Target, a DUF3887 domain-containing protein from Bacillaceae: MLLLLLSACGGTKVDEETSEKMIQQAEGVVQLLNDQQYEELVETFDSTLKKELTEERLKEIEPILEESGDLEKFEKSSVEEKDGHYIVVLVAKHANDQRIFTVTINKSNQVSGLFVK

Starting design, a 94-residue minibinder: MFTKENLEIIEAIEEFLRDLGLDKVEKKEISPNELVLEGEDFVFRYKVEEDGTHIVYFLYTGKGFEFFFHSFTTKEEFESELEVYKRLILEENQ

Predicted starting complex, target first:
Amino acid sequence: MLLLLLSACGGTKVDEETSEKMIQQAEGVVQLLNDQQYEELVETFDSTLKKELTEERLKEIEPILEESGDLEKFEKSSVEEKDGHYIVVLVAKHANDQRIFTVTINKSNQVSGLFVK
Amino acid sequence: MFTKENLEIIEAIEEFLRDLGLDKVEKKEISPNELVLEGEDFVFRYKVEEDGTHIVYFLYTGKGFEFFFHSFTTKEEFESELEVYKRLILEENQ
């Protein structure tokens, strides 16, 4: 189970209220990515990530992400905290496929990591 | 120029790739602050910014599509995130 994978990674369990806030924030980031709103998306990044994960870079992976079709809903989610960073895992249903996203949110409430499979 | 911590991060990157079976590197580029490792169906980039922060990029197309970008400040932070990514990548490959 995907949630068990997070538990095995050494993170700390997060209370329900904080989990819901982090999940909503991560869902917003994923929605920006899937809607190709790259200007807004990159503004969520910390300064280091913003330098490298640019609109140009995001456009390079866009054709592959589009193969899944439109994002329909988030089916499952989990949150763990480590050293003030939140690691949010989202299982998303798209029109043609299922995707897994991970969004890492740092102490300054900025995105410092983005994973897609 | 890579510091000791940077070299330890590079070792963790190489271990990550070995654990995924992606240890056949066909092209390796090294510059004072960047390492690029490329194989048949993957690329891993590691860069150290002027302020000492780190960023990695990984793309793997061998079985489907996986990628990540991640910035970090400590080796421990990075190793924790790599374990999450490795498990998510391997889960469907068994």

The site centres on the target strand running from S112 to K117. The binder lays its fifth strand alongside, with backbone hydrogen bonds from binder F67, F69 and S71 to target V116, L114 and S112. On one side of this pairing, the binder meets target helices carrying T48, L49, E52, R57, I61 and I64. On the other, its second helix lies across target K82, H85, I87, I100 and F115 and reaches the target's leucine-rich N-terminal stretch.

Every structure and outcome here is predicted, and none is measured. Each step changes the incumbent, the best design so far, and is compared with it.

## Step 1: Y85W

Binder Y85, in the second helix, packs against target F115. Y85W versus the incumbent, in predicted binding: a tie. The tryptophan keeps the F115 contact and adds a hydrogen bond to target T102. That bond may bring little because polar groups must give up water to form it. The starting design stays the incumbent.

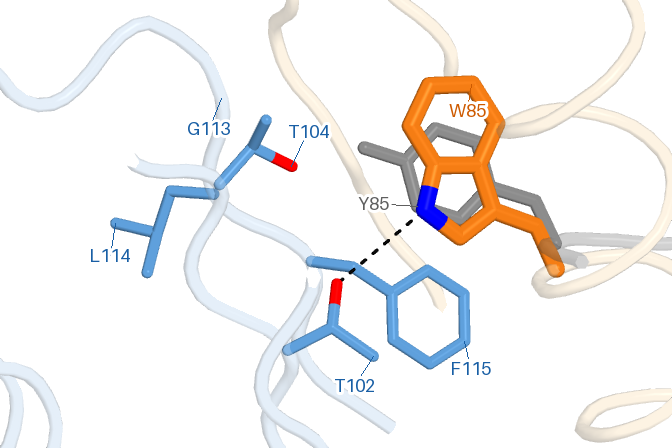
Y85W near target T102 and F115, with the old side chain in gray, the new one in orange and target residues in blue. Only one of the repeated predictions is pictured each time, with dashes for its possible hydrogen bonds; the text goes by what most predictions agree on, which may be fewer bonds.

## Step 2: L88Y

Further along the helix, binder L88 rests on target I100 and F115, and its backbone hydrogen-bonds to target K117. On this prediction, L88Y would make binding much weaker. The tyrosine has none of those contacts, and instead hydrogen-bonds to target S78 and packs on target V89. The long, rigid ring probably cannot fit where leucine sits. The change is dropped.

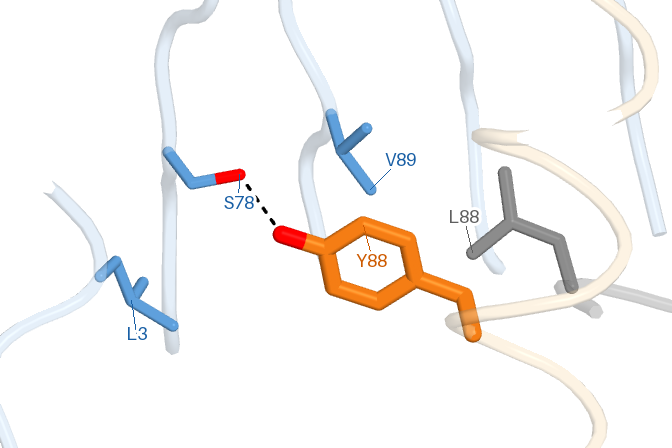
L88Y with target L3, S78 and V89, the old binder laid onto the new pose.

## Step 3: Y85F

This change removes the hydroxyl from binder Y85, whose ring lies against target F115. Relative to the incumbent, Y85F is likely neutral for binding. Phenylalanine packs on F115 too, and binder H70 gains a hydrogen bond to target T104. With three aromatic residues faring alike, the shared ring contact seems to matter more than any polar group. Tyrosine stays.

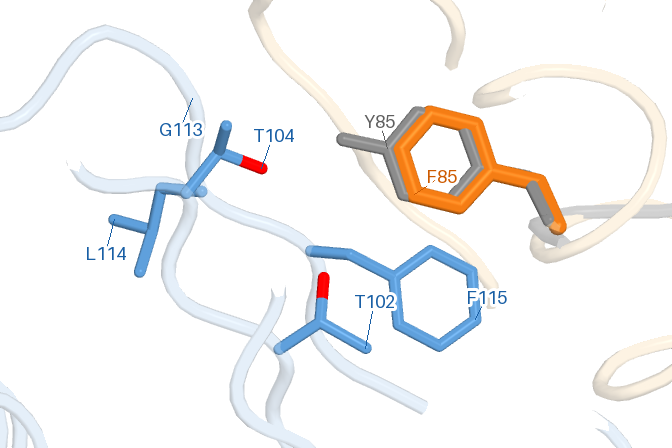
Y85F beside target T102, T104 and F115.

## Step 4: E92N

Binder E92, in the C-terminal loop, only grazes target K117. The E92N variant's predicted binding is on par with the incumbent's. Asparagine is just as loosely engaged. A glutamate near a lysine can look useful, but removing the charge has no evident cost, suggesting that this pair contributes little. E92 is kept.

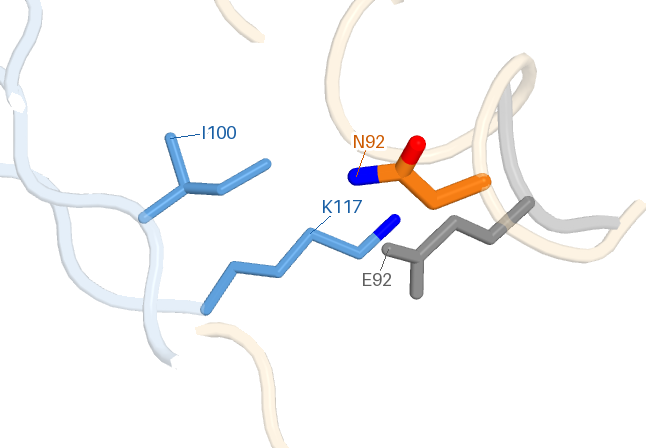
E92N near target I100 and K117.

## Step 5: E92W

The same binder glutamate, at the fringe of target K117, now becomes a large aromatic residue. The binding outlook for E92W is likely neutral. Tryptophan packs on target L2, I100 and K117. Binder E66 gains a salt bridge to K117, while binder L88 loses its backbone hydrogen bond there. The gains and loss may cancel, or packing from a mobile tail may be worth little. The incumbent stands.

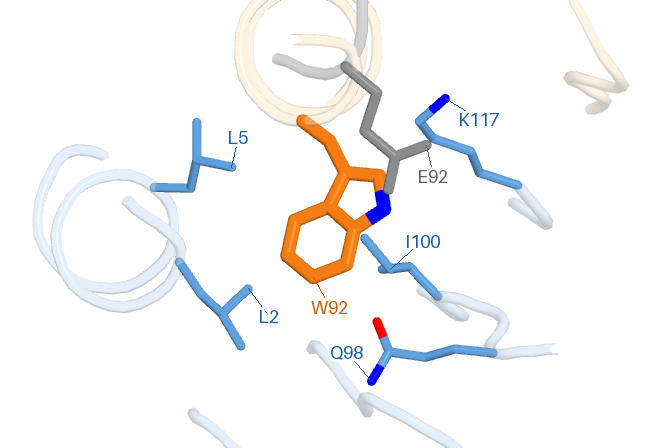
E92W among target L2, I100 and K117.

## Step 6: I89V

Binder I89, in the second helix, is another residue pressed against target F115. Looking at I89V, the predicted binding verdict is unfavorable. Valine, one carbon shorter, makes no stable contact with the target, and binder L88's backbone bond to target K117 disappears. Isoleucine's extra reach probably helps seat this end of the helix, and it is retained.

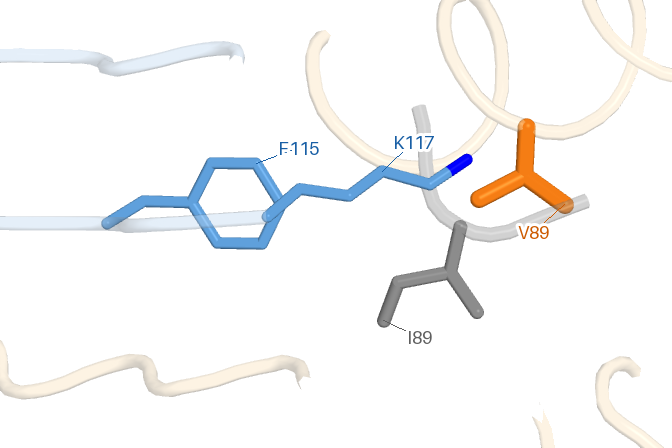
I89V beside target F115 and K117.

## Step 7: S71G

Binder S71, in the pairing strand, hydrogen-bonds to target D46 and the backbone of target S112, packs on target T48, and also joins S112 backbone to backbone. S71G versus the incumbent, in predicted binding: advantage to the incumbent. Glycine preserves only the backbone pairing. The small hydroxyl side chain likely secures this end of the strand, and glycine's flexibility may add to the cost. Serine stays.

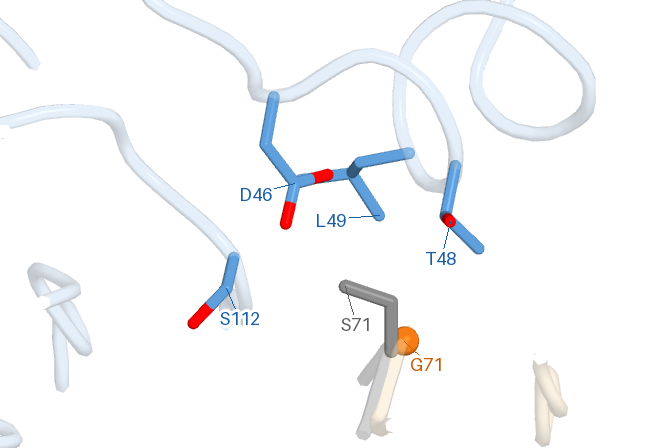
S71G with target D46, T48 and S112.

## Step 8: F65T

Binder F65, in the loop before the pairing strand, lies on target I61 and I64. On this prediction, F65T would make binding stronger. Threonine retains only the I64 contact, and binder F69 loses its contact with target L49. Reduced packing does not explain the gain. A smaller, polar residue might suit the loop, but that is conjecture. The F65T design becomes the incumbent.

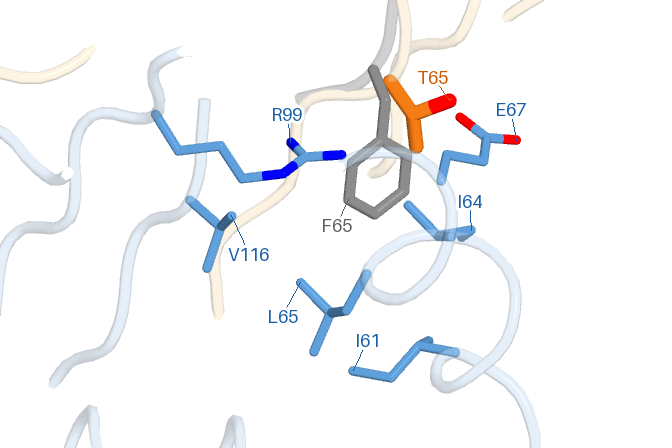
F65T near target I61, I64 and V116.

## Step 9: L88E

In the new incumbent, binder L88 packs on target L5 and F115 and keeps its backbone bond to target K117. L88E is likely, relative to the incumbent, highly detrimental to binding. Glutamate still touches F115 and holds the backbone bond, but loses L5. The probable cost is placing a charge among hydrophobic side chains. Together with L88Y, this suggests that both shape and nonpolar character matter here. Leucine remains.

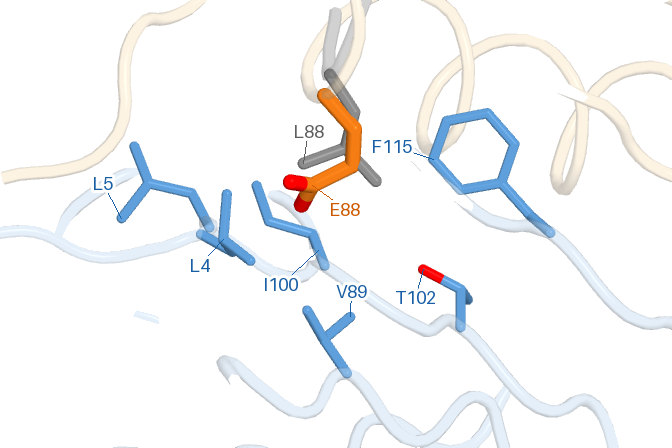
L88E among target L5, I100 and F115.

## Step 10: V84A

Binder V84, a helical turn before L88, only brushes target C9 in the incumbent. The V84A variant's predicted binding is far weaker than the incumbent's. Alanine has no lasting target contact. Elsewhere, binder T53 stops packing on target T48, and binder L88 loses its bond to target K117. Valine's own faint contact cannot explain so large a drop, though it may help position the helix. The change is discarded.

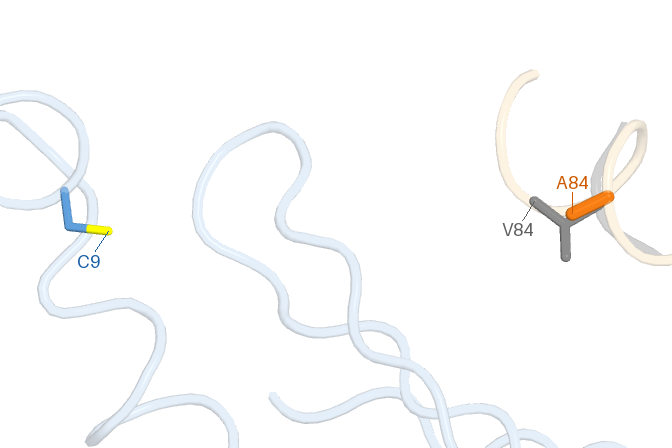
V84A near target C9.

## Step 11: T65D

Binder T65 touches target I64 from its loop. The binding outlook for T65D is likely neutral. Aspartate keeps that contact and gains a backbone hydrogen bond to target R99, but sits near the like charge of target E67. Other contacts shift both ways: binder R45 now packs on target R57, for example, while binder F69 no longer does. These effects may offset one another, and threonine is kept.

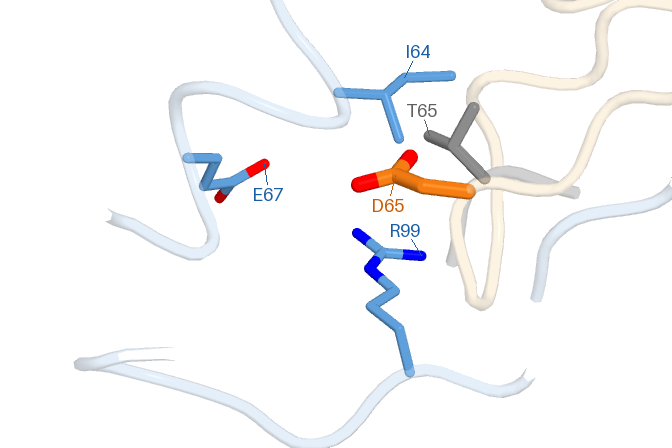
T65D with target I64, E67 and R99.

## Step 12: S80Q

Binder S80, in the second helix, lies against target K82. Looking at S80Q, the predicted binding verdict is neutral. The longer glutamine keeps K82 and also reaches target I87. There seems to be room for it, although the added packing may only repay the cost of ordering a flexible side chain. The incumbent is unchanged.

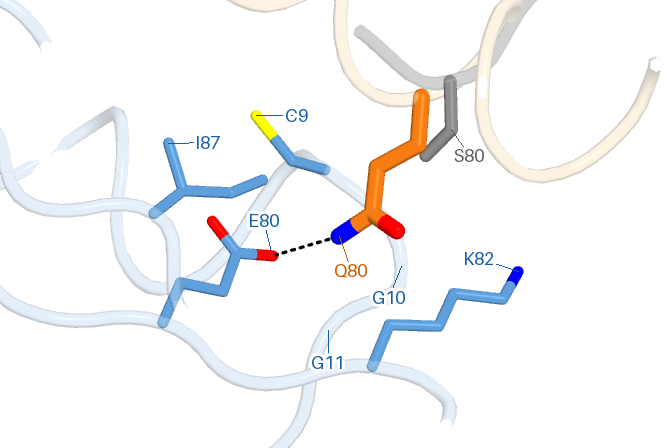
S80Q beside target K82 and I87.

## Step 13: N93Y

Binder N93, in the C-terminal loop, packs on target I100. N93Y versus the incumbent, in predicted binding: a tie. Tyrosine finds no consistent partner on the target. Since the I100 contact goes without apparent penalty, this part of the tail probably carries little of the interface. Asparagine stays.

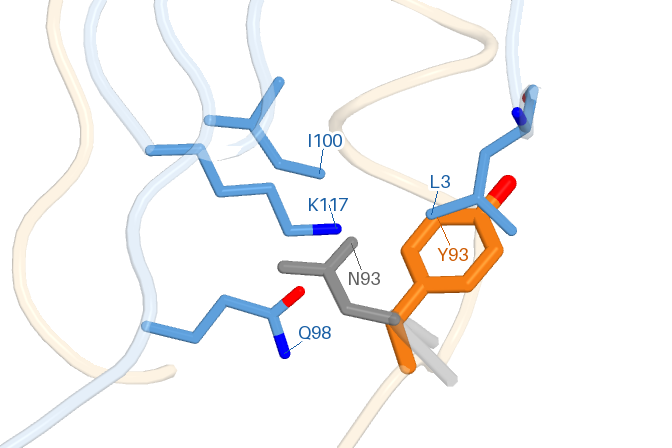
N93Y near target Q98, I100 and K117.

## Step 14: E66V

Binder E66, at the start of the pairing strand, packs against target K117 without a salt bridge in the incumbent. On this prediction, E66V would make binding stronger. Valine touches both K117 and target F115, while binder L88 trades its contact with target L5 for one with target I100. Valine branches close to the backbone and favors strands, so it plausibly steadies the pairing while adding nonpolar cover to F115. E66V joins F65T in the incumbent.

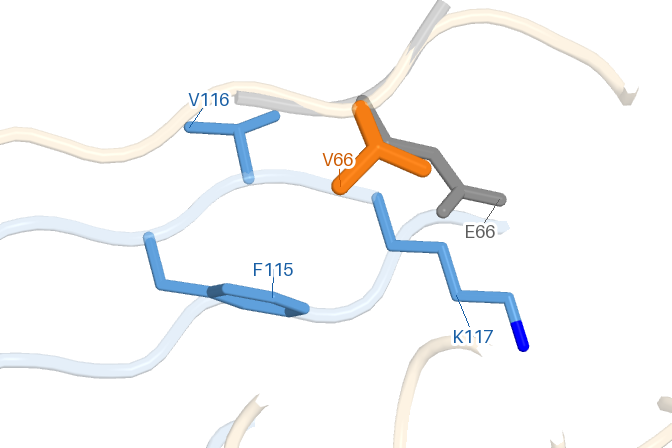
E66V beside target F115, V116 and K117.

## Step 15: N93R

Binder N93 now makes only glancing contact with target Q98, I100 and K117. Relative to the incumbent, N93R is likely neutral for binding. Arginine forms a salt bridge with target D97 but also approaches the positive charge of target R99. Attraction and repulsion may balance, although the tie with tyrosine suggests that this position simply matters little. The change is not adopted.

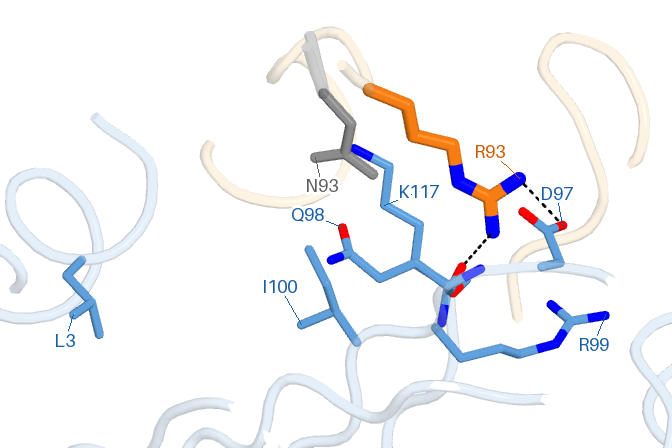
N93R with target D97 and R99.

## Step 16: E91Y

Binder E91, just past the second helix, hydrogen-bonds to target K117 through its backbone. The E91Y variant's predicted binding is level with the incumbent's. Tyrosine keeps that bond and packs on target M1 and L5. Binder V84 also picks up target L6 and C9, and binder I89 gains a backbone bond to K117. The target's N-terminal stretch may be too mobile to reward extra packing. E91 remains.

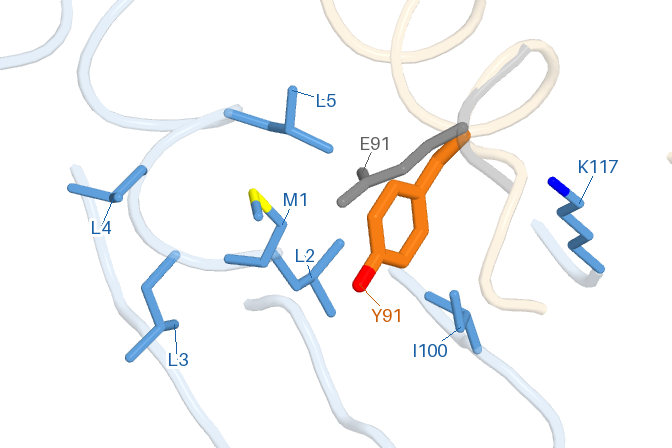
E91Y with target M1, L5 and K117.

## Step 17: F67I

Binder F67 packs on target I61, I64, L65 and V116, and pairs with V116 through the backbone. The binding outlook for F67I is likely neutral. Isoleucine keeps the pairing and the contacts with I61 and I64, but no longer packs on L65 or V116. A smaller hydrophobic residue that suits strands is apparently enough. Phenylalanine is nonetheless kept, as a tie does not displace it.

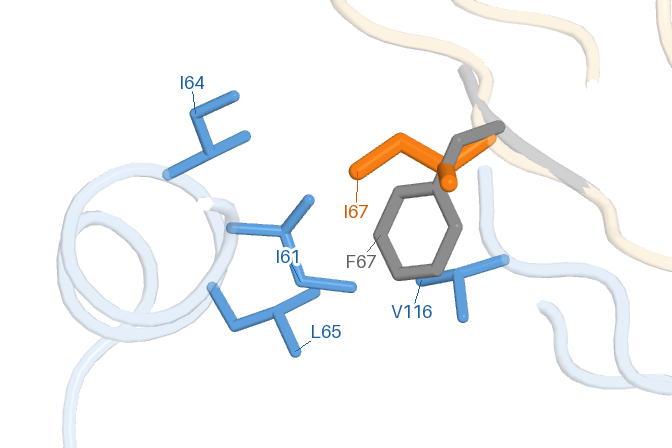
F67I among target I61, I64, L65 and V116.

## Step 18: T65F

Binder T65, resting on target I64, returns to phenylalanine, this time with V66 next door. Looking at T65F, the predicted binding verdict is neutral. The ring packs on target I61, I64 and V116. Binder F69 regains target L49, while binder V66 loses target K117. Threonine's earlier advantage does not reappear, so it may depend on the neighboring residue or be less firm than it seemed. The incumbent keeps T65.

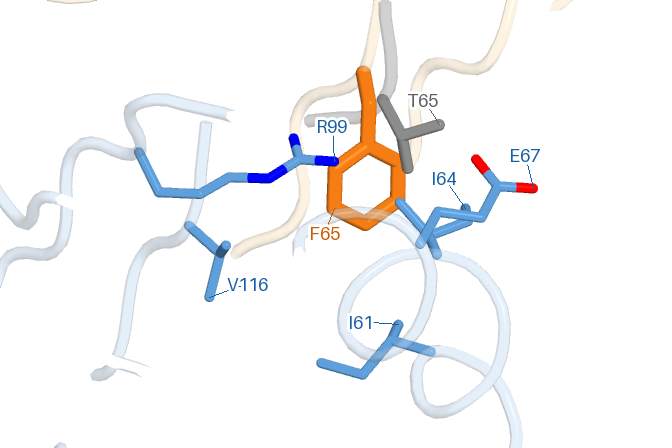
T65F near target I61, I64 and V116.

## The resulting design

The best design overall carries F65T+E66V. It is predicted to bind better than the starting design, with a confidently modelled interface.

Final design: MFTKENLEIIEAIEEFLRDLGLDKVEKKEISPNELVLEGEDFVFRYKVEEDGTHIVYFLYTGKGTVFFFHSFTTKEEFESELEVYKRLILEENQ

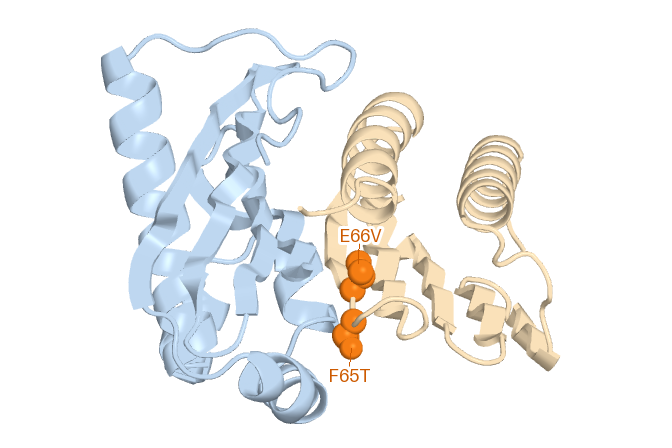
The final complex, with the target in pale blue, the binder in pale orange and the side chains that differ from the start as orange spheres.

## What this target wants

The predictions favor a binder strand paired with target S112 to K117 and supported at both ends. At one end, binder position 71 suits serine, which hydrogen-bonds to target D46 and S112. At the other, position 66 does better with nonpolar valine than with glutamate, and position 67 accepts phenylalanine or isoleucine against target I61 and I64. Binder F68, F69 and H70 fill the middle, though their preferences are untested.

The predictions also favor close hydrophobic packing around target F115 and I100: leucine at binder position 88, isoleucine at 89, and any of the three aromatics tried at 85. Valine at 84 matters far more than its contacts suggest. The changes to avoid are tyrosine or a negative charge at 88, shorter side chains at 84 or 89, and glycine at 71.

Binder position 65 accepts varied chemistry, with only an uncertain preference for threonine. At positions 80 and 91 to 93, added packing or a new salt bridge brings no predicted gain, so the fit along the paired strand and around target F115 deserves attention first.